Engineer: The target is a DUF2147 domain-containing protein: MRALSKLLVSLVVLTPLAQAAPPAPAANHPILGIWRLALPELRCVETYRFRGDGTTLVTSKEEISESEYRIPDKPSPKGFYKLEDRIVKDNGKQDCSGEIMEVGTQATNFLRFHPSGALFLMCSDETMEACIGPFERVEGEEA

The starting binder is a nanobody, numbered sequentially along its chain: QVQLQESGGGLVQAGGSLRLSCAASGNTSSIILMGWYRQAPGKEREFVAAISIAGTTYYADSVKGRFTISRDNAKNTVYLQMNSLKPEDTAVYYCASQFGAYWGQGTQVTVSS

Predicted starting complex, target first:
């Protein structure tokens, strides 16, 4: 099960307006690094790498996918970071849920970080009624 | 909606122990993580401990080795066992779920020297 695909609660229809490309996250952004999501009901683990150049690498069972993402440098007043991503590459294999993700799939999710910086929840909105996690930071960060 | 109710606070001498409880009610199936924060007068609320639905525990450095968080899934209740208490542990202790989406009313812990 790829967590980002499960939280597609909002379909954003983008008309082709000239919009500035989203900036890469700040070098000290809490999202940067490698995160692990355990899915014990599925006996499966997903790994999420968020890179400073605005790309991700996600491994879910046999699926390996890459996305472009944007995330603001500061959270909303309620403490959430709005994460937007779009899959740009996928190996066509099944994820933890047995699903295959389509290239071009877009997702919007809302992240709330624990004060320690070692955990976050990924939610469909800022009400926290539909969340997955915790995503746990993996030690041994990127160099 | 999730409601959280703390109990077990009180006055204790330094070196003593207390056990706090937090019972959850309402939409408890949506809870991924429950934990404890504390706030001393004039200070910001700070993280103490948390436990996930999978049983993984997390602790602030200031309480590691002295505090233990546990849960009883059948009762939708988490416990904070506080041992070797110090005067600096004096605070209002709050139960929270979902990284602070839901909060209890708080329970006072006072550690006398």
């Amino acid at each position: 099960m790829r967590a980002l695909s499960k939280l597609l609660v909002s379909l954003v229809v983008l008309t082709p307006l000239a919009q500035a490309a989203p900036p890469a996250p700040a070098a000290n952004h809490p999202i940067l690094g490698i995160w692990r999501l355990a899915l014990p009901e599925l006996r499966c683990v997903e790994t999420y790498r968020f890179r400073g150049d605005g790309t991700t690498l996600v491994t879910s069972k046999e699926e390996i996918s890459e996305s472009e993402y944007r995330i603001p440098d500061k959270p909303s007043p309620k403490g959430f970071y709005k994460l937007e991503d779009r899959i740009v590459k996928d190996n066509g294999k099944q994820d933890c849920s047995g699903e295959i993700m389509e290239v071009g799939t877009q997702a919007t999710n809302f992240l709330r970080f624990h004060p320690s910086g070692a955990l976050f929840l990924m939610c469909s909105d800022e009400t926290m009624e539909a969340c997955i996690g915790p995503f746990e930071r993996v030690e041994g960060e990127e160099a | 909606q999730v409601q959280l109710q703390e109990s077990g606070g009180g006055l204790v001498q330094a070196g003593g122990s207390l056990r706090l409880s937090c019972a959850a009610s309402g939409n408890t199936s949506s809870i991924i993580l429950m934990g404890w924060y504390r706030q001393a007068p004039g200070k910001e609320r700070e993280f103490v401990a948390a436990i996930s639905i999978a049983g993984t525990t997390y602790y602030a450095d200031s309480v590691k080795g002295r505090f233990t968080i546990s849960r009883d899934n059948a009762k939708n209740t988490v416990y904070l066992q506080m041992n070797s208490l110090k005067p600096e542990d004096t605070a209002v202790y709050y139960c929270a779920s979902q990284f602070g989406a839901y909060w209890g009313q708080g329970t006072q812990v006072t550690v006398s020297s």

What does the site look like?

Analyst: The target offers R112, F113, L119, L121 and E136 on strands, and H114, A118, M128 and C131 through P134 on loops. The binder's I32 in CDR1 rests against target L121, C131, I132 and G133. In CDR2, S52 meets target P134, while Y58 touches target L119 and hydrogen-bonds to E136. In CDR3, F99 lies across both the 112–114 and 119–121 stretches of the target, and Q98 and A101 reach target M128. Framework F47 meets target H114. All structures and outcomes here are computed predictions about the interface, not measurements.

Engineer: What does F99L in CDR3 do?

Analyst: It is predicted to stabilize the complex. Leucine keeps the backbone hydrogen bond to target R112 and the packing against R112, H114, F120 and L121, while giving up F113 and L119. The smaller hydrophobic side chain may fit more easily than the ring. This mutant becomes the working design.

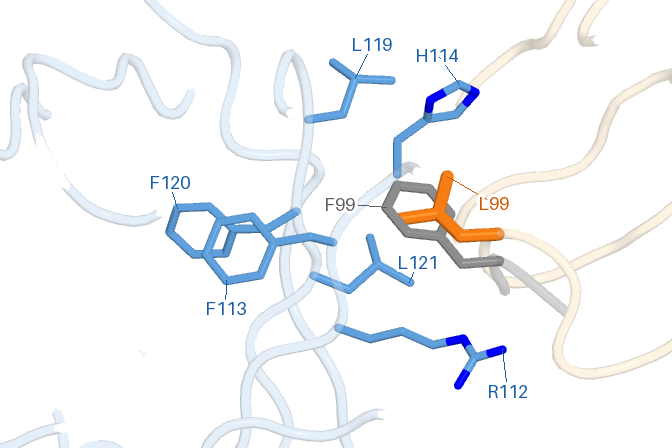
F99L is shown with target R112, H114, L119 and L121, with the old side chain gray, the new one orange and target residues blue. Each close-up shows one of several predicted models, with close polar atoms joined by dashes; the text goes by what most predictions agree on, which may be fewer bonds.

Engineer: And Y58D in CDR2?

Analyst: That mutant is far less likely to bind, by the model. Tyrosine lies against target L119, P134 and E136 and hydrogen-bonds to E136, whereas with aspartate the binder has no reliable placement. Losing the ring and putting a negative charge near a glutamate are both plausible causes.

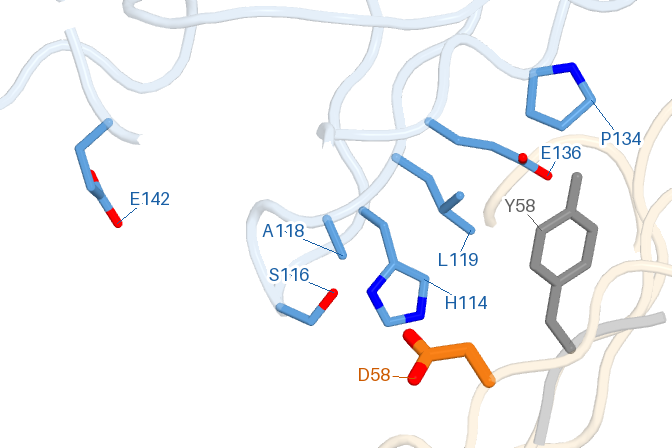
Y58D is shown with target L119, P134 and E136.

Engineer: What about M34V in CDR1 together with Q98N in CDR3?

Analyst: The pair is computed to be favorable, and both join the working design. Binder position 34 has no consistent contact with the target before or after. At 98, the shorter amide keeps target L121 and lets go of M128. These contacts don't explain the gain, and neither substitution can be credited alone.

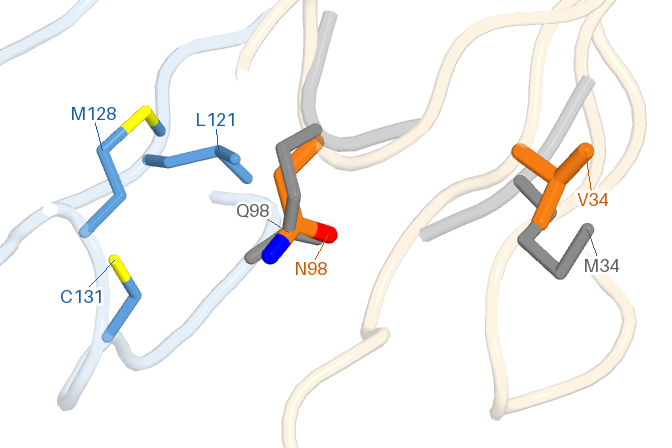
Q98N and M34V are shown with target L121, M128 and C131.

Engineer: What happens with L99F in this background?

Analyst: The mutant is expected to be a weaker binder. The ring adds target F120, and binder L33 picks up target P134, but position 99 loses both its packing and its backbone hydrogen bond with target R112. Leucine is now preferred in two backgrounds, so it stays.

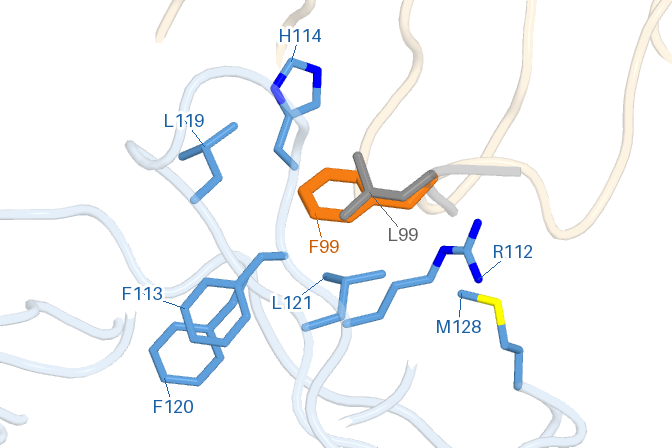
L99F is shown with target R112, H114, F120 and L121.

Engineer: How does I32L in CDR1 fare?

Analyst: By the model, it makes the nanobody more likely to bind. Leucine touches the same target residues as isoleucine: L121, C131, I132 and G133. Elsewhere, binder L33 gains target L119, and binder Y58 gains target A118. Moving the side chain's branch away from the backbone may let the loops settle more closely. The working design takes on L32.

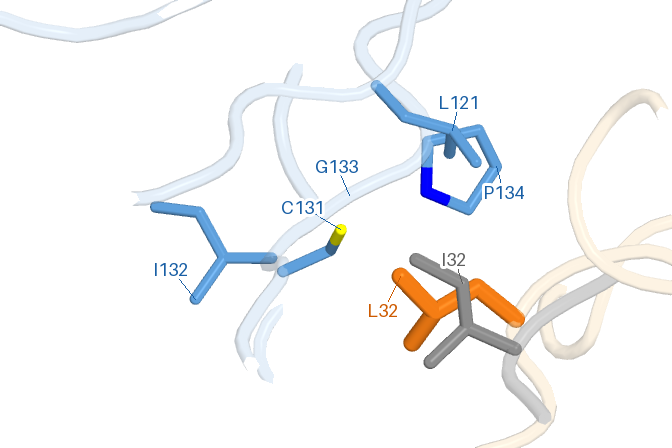
I32L is shown with target L121, C131, I132 and G133.

Engineer: And L99S?

Analyst: It is predicted to destabilize the complex greatly. Leucine covers target R112, H114, L119 and L121, and the serine mutant cannot be placed with confidence. A small polar side chain probably leaves that largely nonpolar surface unfilled.

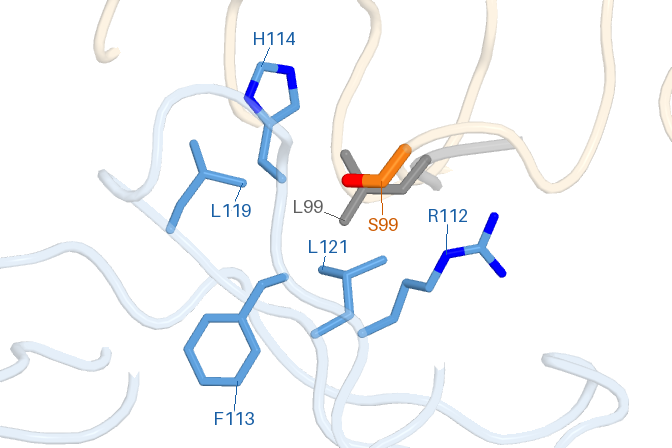
L99S is shown with target R112, H114, L119 and L121.

Engineer: What does L33F in CDR1 do?

Analyst: This substitution is computed to be strongly unfavorable. Leucine touches target L119, and phenylalanine touches both L119 and H114, so the contacts alone don't account for the result. The ring may crowd an area that binder L99 already occupies.

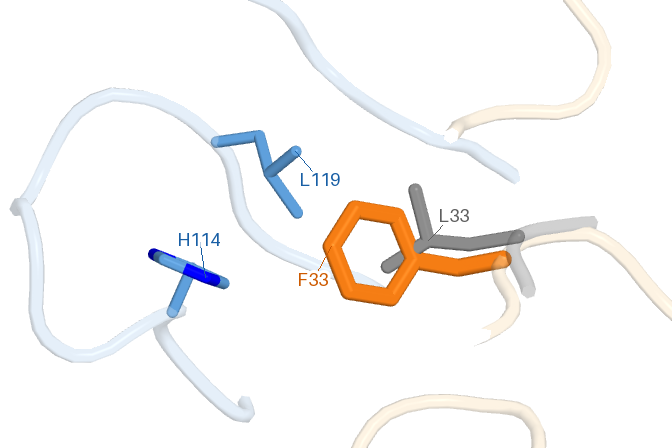
L33F is shown with target H114 and L119.

Engineer: How about L32P with L99D?

Analyst: A much weaker binder is expected. Proline keeps target L121, I132 and G133 but loses C131. Aspartate only grazes target R112 through P115 and L121, and the backbone hydrogen bond is gone. Burying a charge beside leucines is generally costly, and proline may distort CDR1, but their effects can't be separated here.

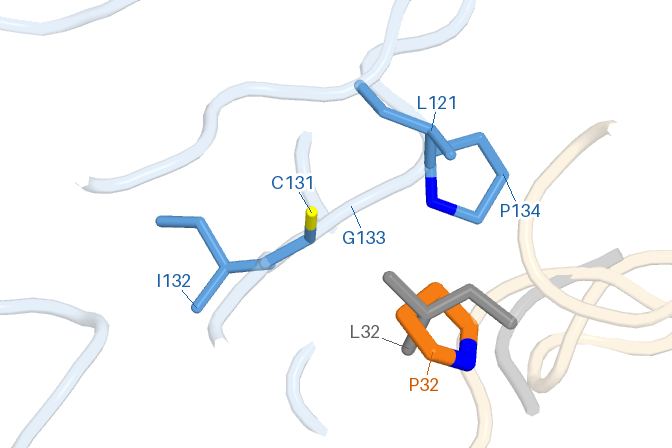
L32P is shown with target L121, C131, I132 and G133.

Engineer: What about Y58F?

Analyst: The predicted stability of the complex is essentially unchanged. The ring still rests on target A118 and L119. Its hydrogen bond to target E136 goes with the hydroxyl, and binder L99 also loses its backbone bond to target R112. That suggests the ring's packing matters more than either bond. The working design keeps Y58.

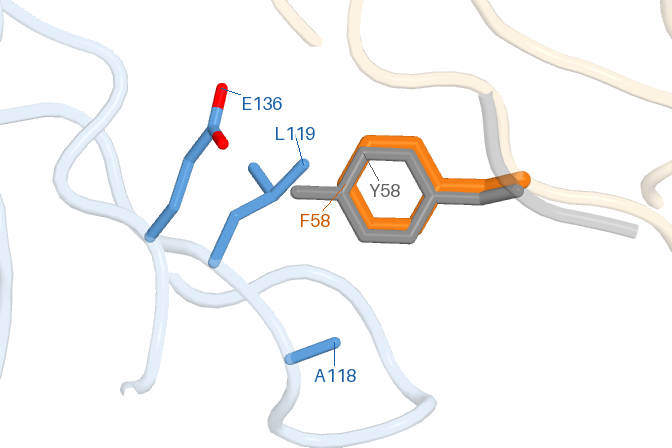
Y58F is shown with target A118, L119 and E136.

Engineer: And N98L in CDR3?

Analyst: The model makes this mutant much less likely to bind. Either side chain touches target L121. With leucine there, however, binder L32 loses target L121 and binder Y58 loses target A118, although binder S29 gains a hydrogen bond to the backbone of target C131. A bulkier hydrophobic residue at 98 may displace its neighbors from the surface they share.

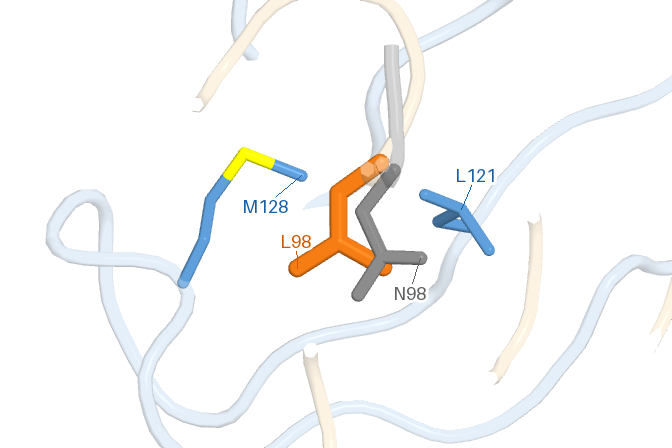
N98L is shown with target L121 and M128.

Engineer: What comes of L32W with L99F?

Analyst: Together they are predicted to destabilize the complex severely. Tryptophan holds target L121 but trades C131, I132 and G133 for P134, while F99 adds target F113 and F120. The whole binder shifts: its L33 and Y37 engage target H114, and its F47 reaches target P115. Meanwhile binder S52 leaves target P134, and binder T56 loses its packing and hydrogen bond with target E136. The two larger rings seem to pull part of CDR2 off the site.

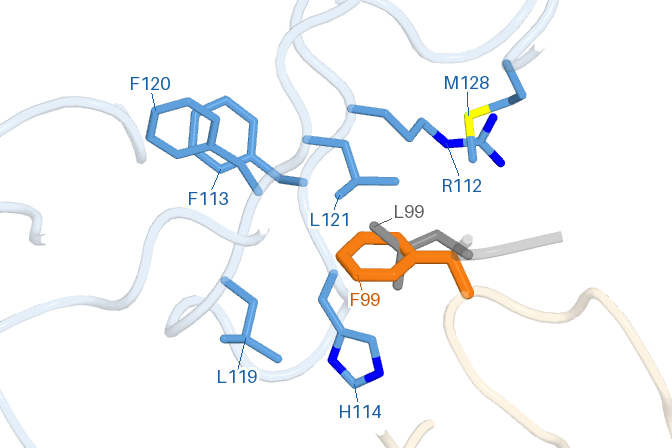
L99F is shown with target R112, F113, H114, L119, F120 and L121.

Engineer: How does Y58D behave in the current working design?

Analyst: It is computed to be unfavorable, though less so than in the earlier background. Aspartate finds a hydrogen bond to target S116, but gives up the packing against A118 and L119 and the bond to E136. Since phenylalanine is tolerated here, the missing ring or the added charge is the likelier cause.

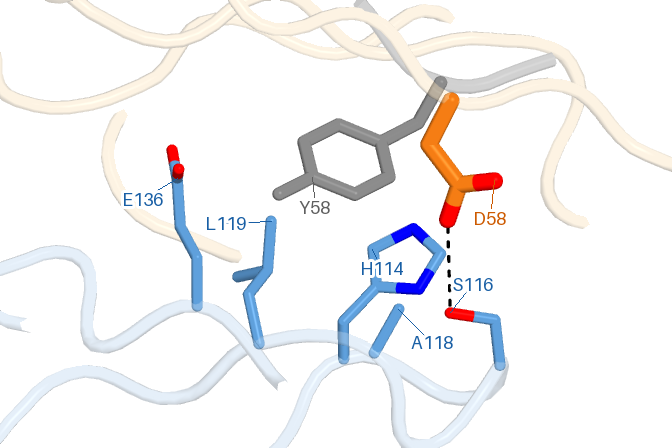
Y58D is shown with target S116, A118, L119 and E136.

Engineer: What about L32G with A101G in CDR3?

Analyst: This mutant is expected to be a far weaker binder. In the working design, L32 covers target L121 and C131 through G133, and A101 touches target M128. With two glycines, no dependable bound arrangement emerges. Lost packing and looser loops could both contribute, and the share of each position is unknown.

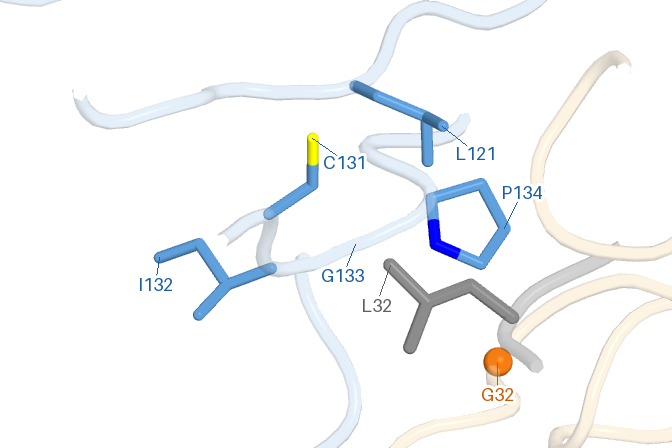
L32G is shown with target L121, C131, I132 and G133.

Engineer: And S30I with L32V, both in CDR1?

Analyst: Binding becomes less likely, by the model. Binder S30 has no lasting contact, and isoleucine there only brushes target E129. Valine keeps target L121 and G133 but loses C131 and I132. The contacts that arrived with I32L, binder L33 on target L119 and binder Y58 on target A118, also disappear. Valine may be too short, though S30I could play a part.

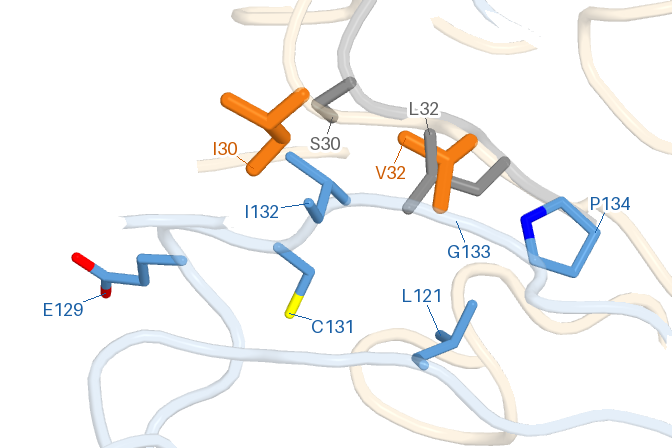
L32V and S30I are shown with target L121, E129, C131, I132 and G133.

Engineer: What does L32E do alongside I53Y in CDR2?

Analyst: The combination is computed to be highly unfavorable. Beforehand, L32 sits on its hydrophobic patch and I53 only skims target G133 and P134. Afterward, the binder's position is too uncertain to assign contacts. A carboxylate facing target L121 and I132 is a plausible problem, but the larger residue at binder position 53 cannot be ruled out.

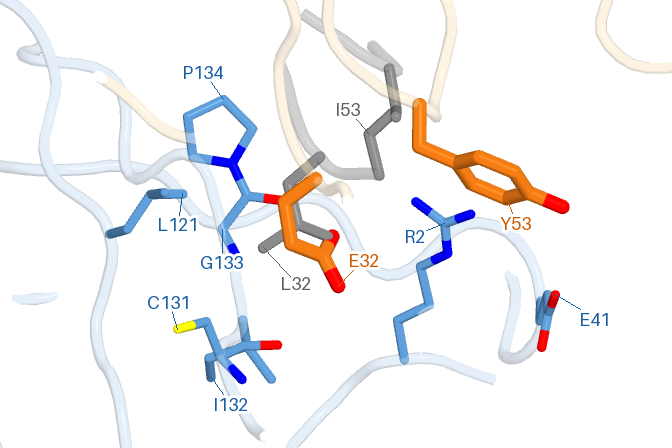
L32E and I53Y are shown with target L121, C131, I132, G133 and P134.

Engineer: Which design comes out best overall?

Analyst: The one carrying I32L, M34V, Q98N and F99L. It is expected to be a much stronger binder than the starting nanobody, with moderate confidence in its predicted interface. Its sequence is: QVQLQESGGGLVQAGGSLRLSCAASGNTSSILLVGWYRQAPGKEREFVAAISIAGTTYYADSVKGRFTISRDNAKNTVYLQMNSLKPEDTAVYYCASNLGAYWGQGTQVTVSS

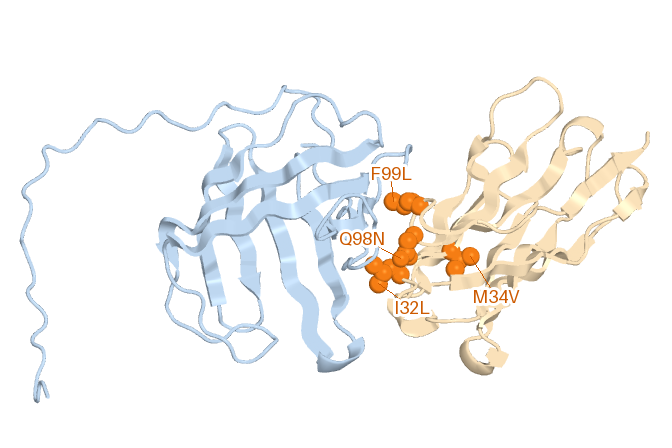
The final complex is shown with the target pale blue, the binder pale orange and the side chains that differ from the start as orange spheres.

Engineer: So what does this target want from a binder?

Analyst: The predictions favor closely fitted hydrophobic side chains around target L119 and L121, with binder positions 32, 99 and 58 carrying the interface. Leucine is preferred to isoleucine at 32, against target L121 and the C131–G133 loop. It is also preferred to phenylalanine or serine at 99, against target R112, H114, L119 and L121. Position 58 does best with an aromatic ring over target A118 and L119. Its hydroxyl appears dispensable, perhaps because binder S52 and T56 also hydrogen-bond to target E136.

Around that core, the predictions favor leucine over phenylalanine at binder position 33 and asparagine over leucine at 98, so extra bulk or hydrophobicity is no sure gain. They argue against aspartate at 58. They also disfavor aspartate at 99 and proline, glycine, valine, tryptophan or glutamate at 32, though each of those appears only alongside another substitution.